# A nanobody against an RloB domain-containing protein

The target is an RloB domain-containing protein from Gammaproteobacteria, possibly a single domain of it.

Target sequence: MTKRKPPKAKLTALIVGEGSHDKAFLNHMKSIYDGRETGQKVTVDSADGGSPSDIIKSTIRKRHHADFDRRYILMDSDVGISHKDRKRAKSAGIELIISTPVCLEGMLLEIIGEAAFGTNQACKDALHPLLSGRPTMAKSYTEKFTKPILDGSAKSQIITLRNAIGNMKAK

Starting nanobody: QVQLVESGGGLVQPGRSLRLSCAASGYPISSFAMAWYRQAPGKQRELVASISILGRIKYADSVKGRFTISRDNGKNTVYLQMNSLKPEDTAVYYCNVGVGAYWGQGTQVTVSS

Folding the sequences together gives this model.
Amino acid sequence: MTKRKPPKAKLTALIVGEGSHDKAFLNHMKSIYDGRETGQKVTVDSADGGSPSDIIKSTIRKRHHADFDRRYILMDSDVGISHKDRKRAKSAGIELIISTPVCLEGMLLEIIGEAAFGTNQACKDALHPLLSGRPTMAKSYTEKFTKPILDGSAKSQIITLRNAIGNMKAK
Amino acid sequence: QVQLVESGGGLVQPGRSLRLSCAASGYPISSFAMAWYRQAPGKQRELVASISILGRIKYADSVKGRFTISRDNGKNTVYLQMNSLKPEDTAVYYCNVGVGAYWGQGTQVTVSS
Repeated sequence: MTKRKPPKAKLTALIVGEGSHDKAFLNHMKSIYDGRETGQKVTVDSADGGSPSDIIKSTIRKRHHADFDRRYILMDSDVGISHKDRKRAKSAGIELIISTPVCLEGMLLEIIGEAAFGTNQACKDALHPLLSGRPTMAKSYTEKFTKPILDGSAKSQIITLRNAIGNMKAK
Repeated sequence: QVQLVESGGGLVQPGRSLRLSCAASGYPISSFAMAWYRQAPGKQRELVASISILGRIKYADSVKGRFTISRDNGKNTVYLQMNSLKPEDTAVYYCNVGVGAYWGQGTQVTVSS
């Protein structure tokens, strides 16, 4: 008797955050925009840290059982990304999403109407107390980063992410 | 679901004062940036005043020194105190919460002799 294989999502997407805070925010966005009707399966993961080159190389190697149809990396803007690394990402079909200004937390501050600060640590020190819990937990982002706030954001990074996770065409 | 109700608009003579209120329900206003926008007939909506979660306040140049934004978290209400009103302040005033995420229906302010 042959077991029937479960149906697969039409598309598979991988979104890799630079670190655990990026992953937590990406999982929060996934809880809002991913669903059965999107026609895709979204996997969120994080890199082990390292240079932009290391993050890109490790993302290329990520597999579950087959290659992902779409791949994205969310990484900070406070570290330069070489032309060689950008070409490597492009050749592998990876879209880079750069958190501006400064870092993830700087971008998130601007999304909720605050000014970002000049350093990664200053942005973290300002944002993290505004969360309802630890910054490594997706649920900590729910109070401030609601669907209407994310839907209305003009940040290109958020437009790209919500369209990617929701399997929507860019506007 | 955040709902916003503006009040306090009306017809006043130049030089007089009005205080606009925006009562929120659904979520505490302390969780969001708050702003007042206005739109005069035939013009684009413009920012009048904002107060961030961290308490940073901004005003349009045209209202600085005359208007004051404030909030009362206990009443879940944001205010716009408008002093020394001028005919060019005539507009529909909108309460905005969450950097454009939530809008009220607006309250008319008319400054005319």

Both chains are numbered sequentially. The site combines helical residues (Ile111, Ile112, Leu130, Glu143, Lys144, Pro148, Ile149, Gly152) with loop residues (Gly113, Glu114, Thr146), offering hydrophobic surface alongside charged side chains.

All structures and binding outcomes here come from prediction rather than measurement. Each candidate is compared with the parent, the best design so far, and its mutations carry forward only if it replaces that parent.

## The CDR2 and CDR3 contacts

The L54V+V99P+Y102W variant is predicted to gain affinity and becomes the parent. The binder's Pro99 packs against the target's Ile112, as valine did. Trp102 stays on the target's Pro148 but loses tyrosine's hydrogen bond to Thr146. Val54 gives up leucine's packing and backbone hydrogen bond with the target's Glu114, while the binder's Ile53 gains packing there. Proline may stiffen CDR3 and tryptophan offers a broader ring, but their contributions cannot be separated.

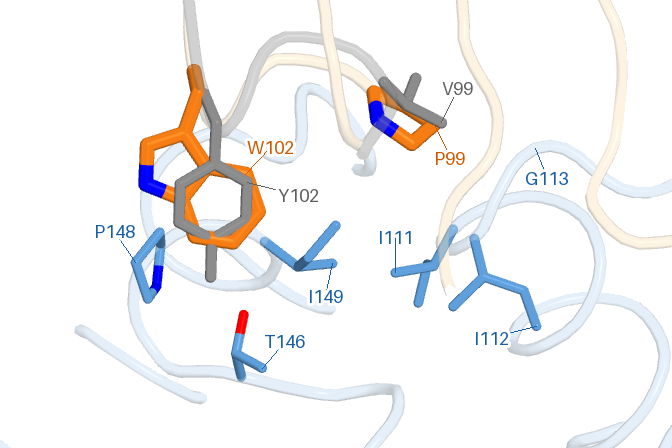
V99P and Y102W near the target's Ile112, Thr146 and Pro148, with old side chains gray, new ones orange and target residues blue. These views use one predicted model apiece and draw its polar contacts as dashes; the discussion ignores those that don't recur across predictions.

With I53V+V54M, predicted affinity falls far below the parent's, and no reliable pose emerges. In the parent, Ile53 packs against the target's Ile112, Glu114 and Lys144, and its backbone hydrogen-bonds to Glu114. Valine may be too short to span these residues, though Met54 could also contribute.

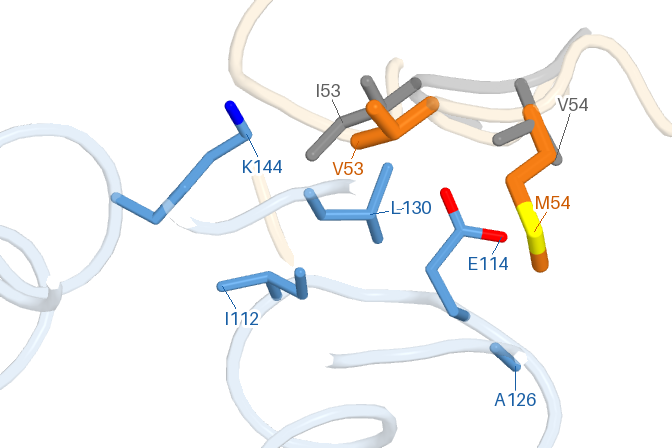
I53V and V54M beside the target's Ile112, Glu114, Leu130 and Lys144.

V54L+A101S greatly weakens predicted affinity, leaving the binder's placement uncertain. The parent's Ala101 rests on the target's Pro148 and Ile149, a nonpolar surface that may poorly accommodate a hydroxyl. Leu54 was present in the starting complex, so serine is the likelier cause.

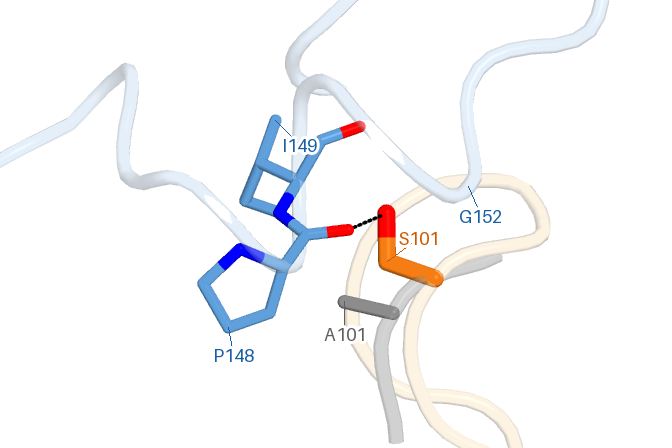
A101S beside the target's Pro148, Ile149 and Gly152.

For P99F, affinity appears much lower in the model, which finds no convincing complex. This single mutation replaces the compact ring lying against the target's Ile112. Phenylalanine may crowd that surface, and it also removes proline's backbone restraint.

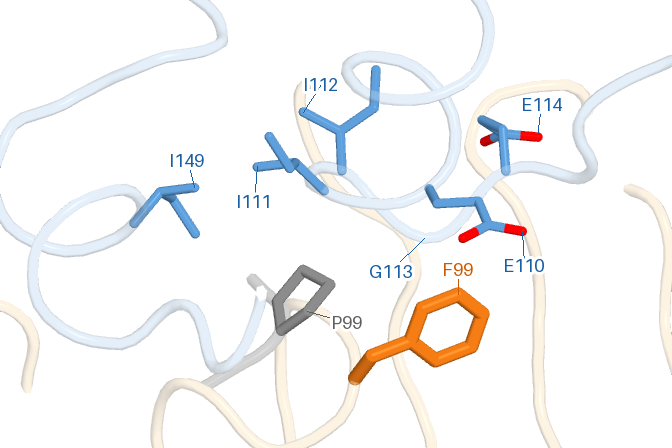
P99F near the target's Ile111, Ile112 and Gly113.

## CDR1 and CDR2 around the target's Glu114 and Lys144

In this binder, A33Y+S52Y sharply reduces predicted binding, with no dependable pose. The parent's Ala33 grazes the target's Ile112 and Gly113, while Ser52 hydrogen-bonds to Glu114. Two aromatic rings probably demand more room than this close approach allows.

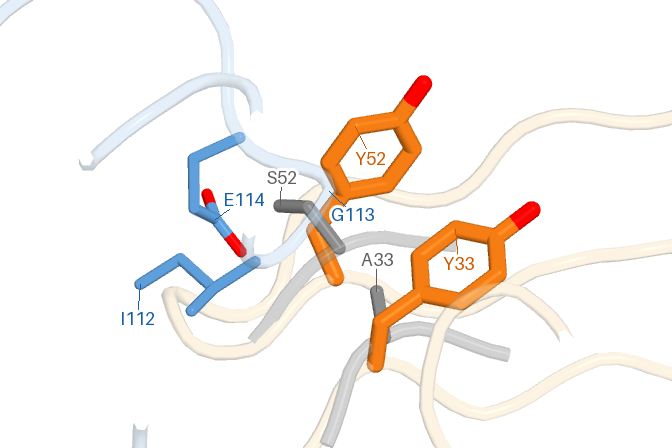
A33Y and S52Y facing the target's Ile112, Gly113 and Glu114.

The S31A+I53K variant loses much of its predicted affinity and cannot be placed confidently. Ser31 only brushes the target's Lys144, whereas Ile53 is central to the packing. Lysine there would bring a positive charge near the target's Ile112 and Lys144, a plausible source of the loss.

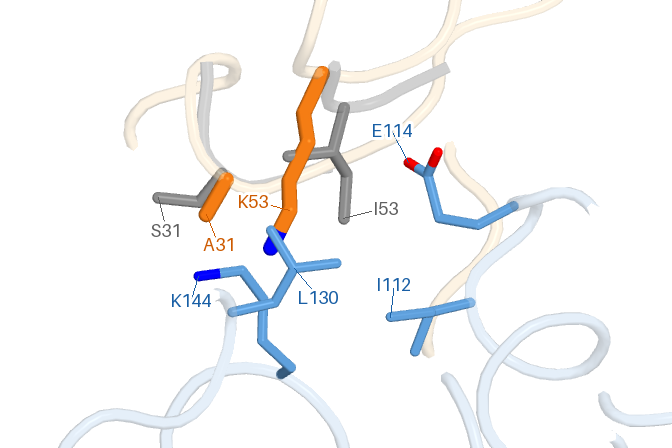
S31A and I53K, overlaid on the parent's pose, near the target's Ile112, Glu114 and Lys144.

With I53M+V54Y+R56F, computed affinity is greatly diminished and the pose is unresolved. The parent's Val54 and Arg56 touch the target only lightly. Flexible methionine may fail to reproduce the fit of branched Ile53, although the two new rings confound that reading.

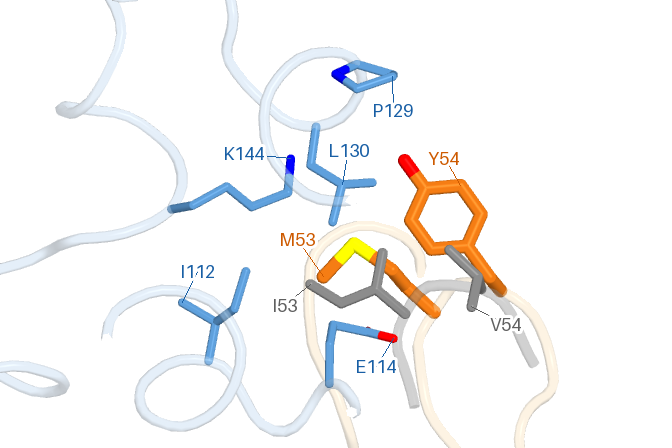
I53M and V54Y, overlaid on the parent's pose, near the target's Ile112, Glu114 and Leu130.

## CDR3 and the margins of the interface

M34T improves predicted affinity, and this candidate becomes the parent. Neither methionine nor threonine makes steady contact with the target, so contacts do not explain the gain. Position 34 usually points into a nanobody's core, making an indirect effect on CDR1 possible.

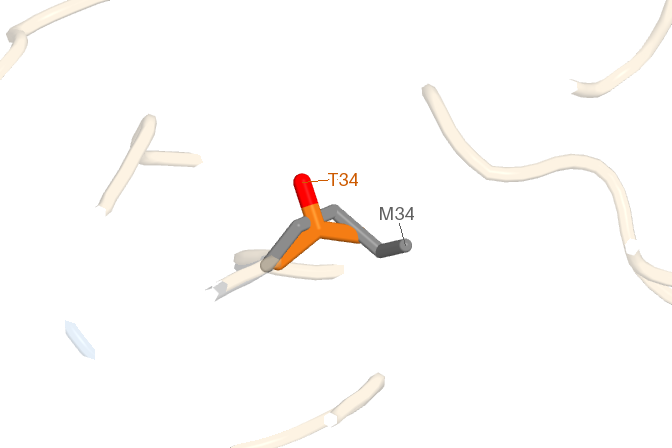
M34T, with no target residue close enough to be drawn.

For G98E, predicted affinity is far lower, and no credible pose remains. The binder's Gly98 just reaches the target's Ile149. Glutamate adds bulk and charge beside that hydrophobic residue and may also restrict the loop's backbone.

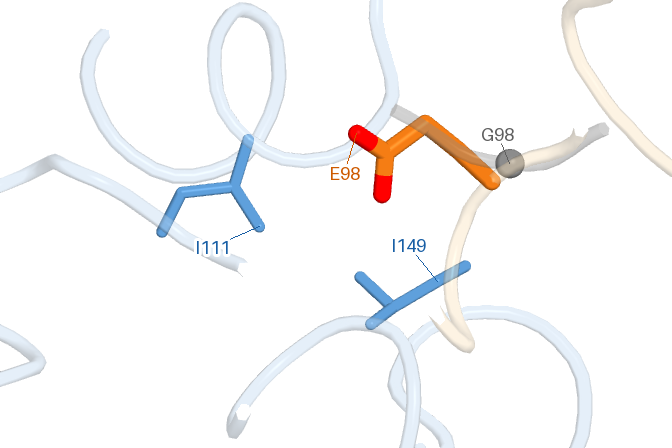
G98E, overlaid on the parent's pose, near the target's Ile111 and Ile149.

P99G+W102Y severely reduces modelled binding and leaves the complex ill-defined. Glycine removes the side chain that meets the target's Ile112 and loosens CDR3, while tyrosine offers Pro148 a smaller ring. The starting design docks with Tyr102, so suspicion falls mainly on Gly99.

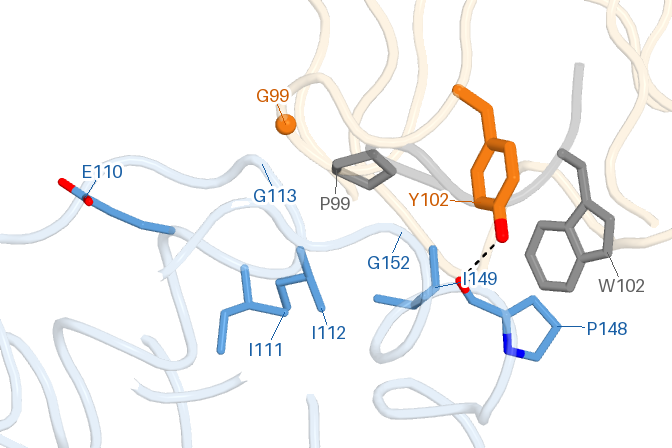
P99G and W102Y near the target's Ile112, Pro148 and Ile149.

The Y27M+R56F variant gains predicted affinity and takes over as parent. Position 27 has no steady target contact before or after, and Phe56 loses arginine's faint contacts with the target's Glu114 and Ala115. The contacts leave this gain unexplained, but Phe56 is evidently tolerated, which points to positions 53 and 54 in the earlier triple mutant.

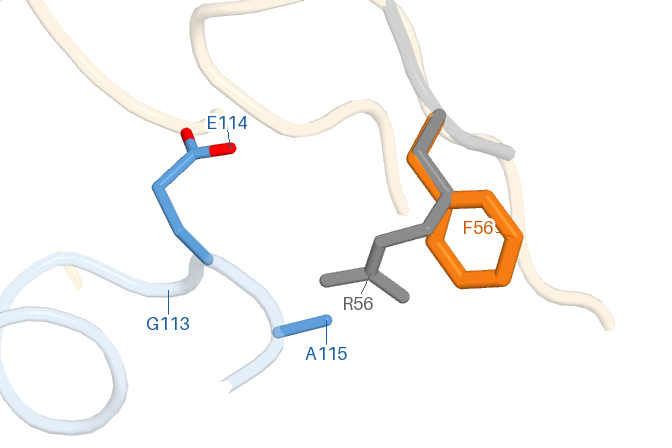
R56F near the target's Gly113, Glu114 and Ala115.

## The surface around the target's Ile112 and Gly113

With S31L+A33V+P99W, predicted affinity drops steeply and no trustworthy pose is found. In this parent, Ala33 packs against the target's Gly113, next to where Pro99 meets Ile112. Enlarging both may hold the chains apart, and Leu31 adds further bulk near the target's Lys144.

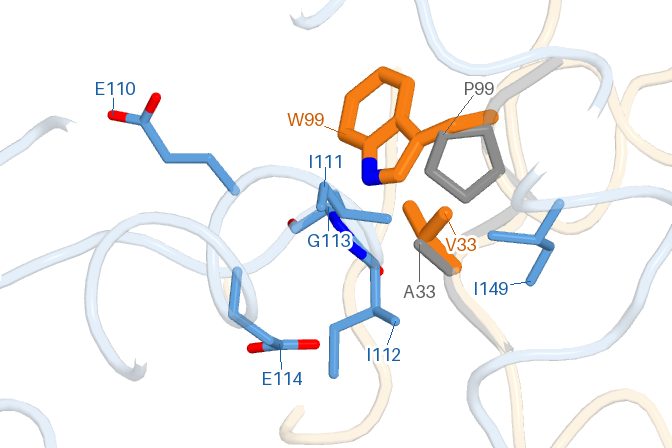
A33V and P99W, overlaid on the parent's pose, near the target's Ile112 and Gly113.

A33N+V54W greatly weakens computed affinity, with no settled binding position. Asparagine puts a larger, polar group where alanine meets the target's Gly113. Tryptophan is far bulkier than the valine that skims the target's Glu114 and Leu130, so either mutation could be responsible.

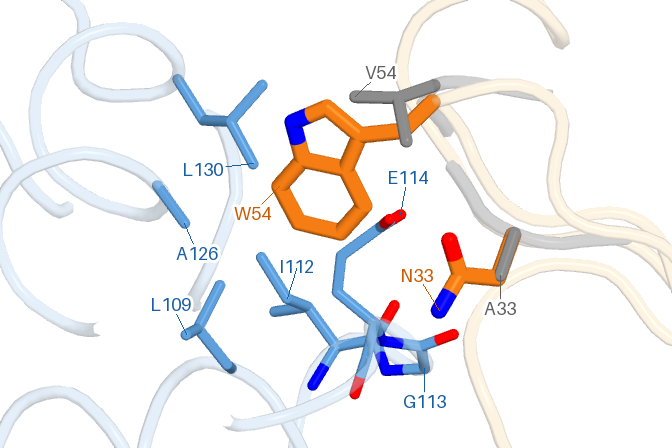
A33N and V54W, overlaid on the parent's pose, near the target's Gly113, Glu114 and Leu130.

For P99L+A101M, affinity is expected to be much lower, and the docking is unreliable. Both positions remain hydrophobic but grow. The target's Ile112, Pro148 and Ile149 seem to require a compact shape as well as nonpolar chemistry.

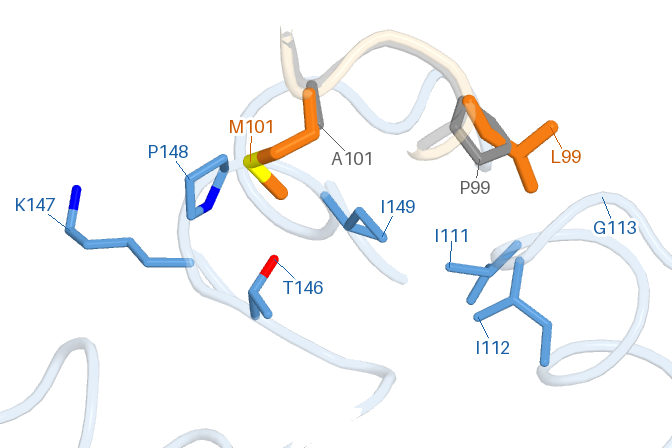
P99L and A101M, overlaid on the parent's pose, near the target's Ile112, Pro148 and Ile149.

In this binder, I53A+P99F cuts predicted binding heavily, without a convincing pose. Both partners of the target's Ile112 change. Phe99 was already damaging alone, so the cost of shortening Ile53 cannot be read separately.

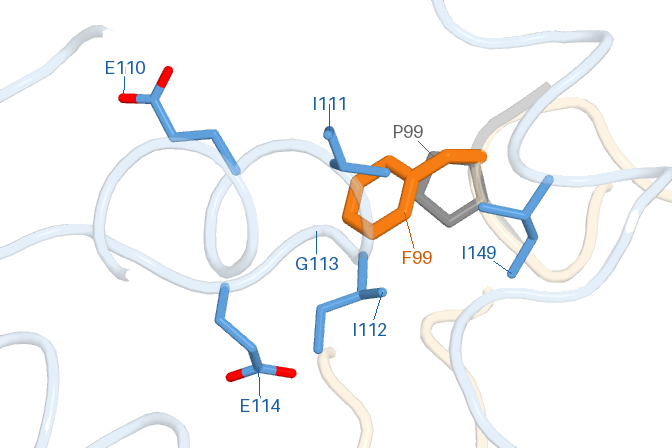
P99F, overlaid on the parent's pose, near the target's Ile111, Ile112 and Gly113.

## The polar flanks and the CDR3 tip

The S31E variant suffers a large predicted loss of affinity, and its pose becomes uncertain. The parent's Ser31 lightly touches the target's Lys144, which might seem a good partner for glutamate. However, the target's Glu143 is adjacent, and repulsion or crowding may outweigh any attraction.

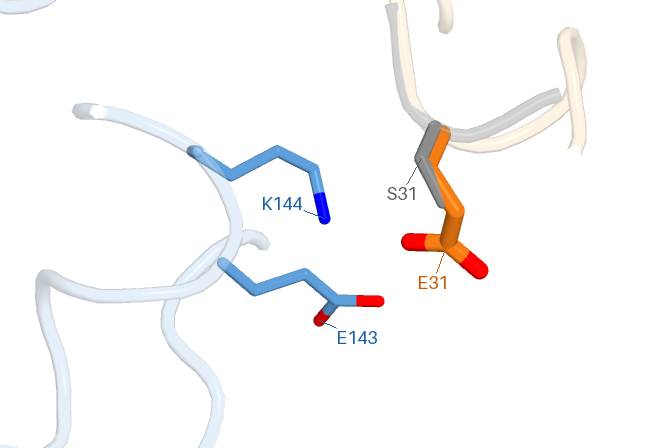
S31E, overlaid on the parent's pose, near the target's Glu143 and Lys144.

With V54K+P99M+G100Y, predicted affinity falls far short of the parent's, although a pose survives. Lys54 hydrogen-bonds through its backbone to the target's Glu114, bonds to the backbone of Ala126 and packs on Leu130. Met99 contacts the target's Ile112 and Gly113, while Tyr100 grazes Gly152 without glycine's light touch on Pro148. Meanwhile, the binder's Phe32 loses its packing on Thr146, and Ile53 its packing on Ile112. The new contacts may come at the expense of the central fit.

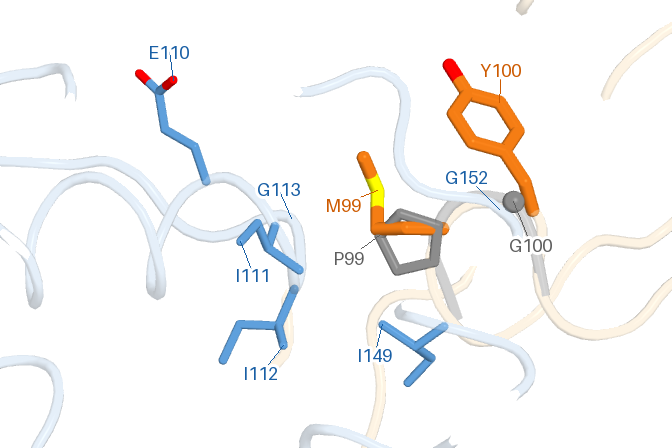
P99M and G100Y near the target's Ile112, Gly113 and Gly152.

S52K weakens predicted affinity by a wide margin. Serine's hydrogen bond to the target's Glu114 gives way to packing against that residue and a hydrogen bond to the backbone of Gly113. The binder's Ile53 gains contact with Leu130, and Pro99 with Gly113. These additions apparently cannot replace the short serine's bond, even though lysine complements glutamate in charge.

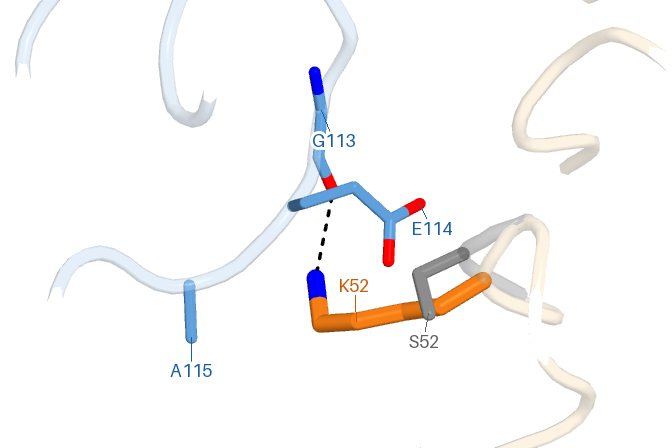
S52K beside the target's Gly113, Glu114 and Ala115.

## What the target wants from a binder

The best design carries Y27M+M34T+L54V+R56F+V99P+Y102W. It has a confidently modelled interface and is predicted to bind far better than the starting nanobody.

Final sequence: QVQLVESGGGLVQPGRSLRLSCAASGMPISSFATAWYRQAPGKQRELVASISIVGFIKYADSVKGRFTISRDNGKNTVYLQMNSLKPEDTAVYYCNVGPGAWWGQGTQVTVSS

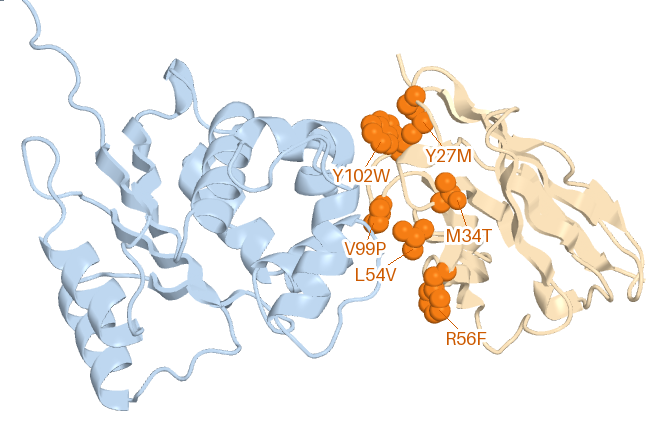
The final complex, with the target pale blue, the binder pale orange and side chains that differ from the start as orange spheres.

The predictions favor a close, mostly nonpolar fit. The binder's branched Ile53 and compact Pro99 share the target's Ile112, and small Ala33 lies against Gly113. Short, polar Ser52 and the backbone of Ile53 hydrogen-bond to the target's Glu114. Small Ala101 and aromatic Phe32 and Trp102 cover the target's Thr146, Pro148 and Ile149. Thr34 and the Met27/Phe56 pair are also favored, without steady target contacts.

The clearest things to avoid, each tested alone, are glutamate at binder position 31 or 98, lysine at 52 and phenylalanine at 99. Combined mutations also argue, less directly, against replacing Ile53 or enlarging Ala33 and Ala101. On this surface, the models favor preserving the snug central packing over adding bulk, charge or extra contacts.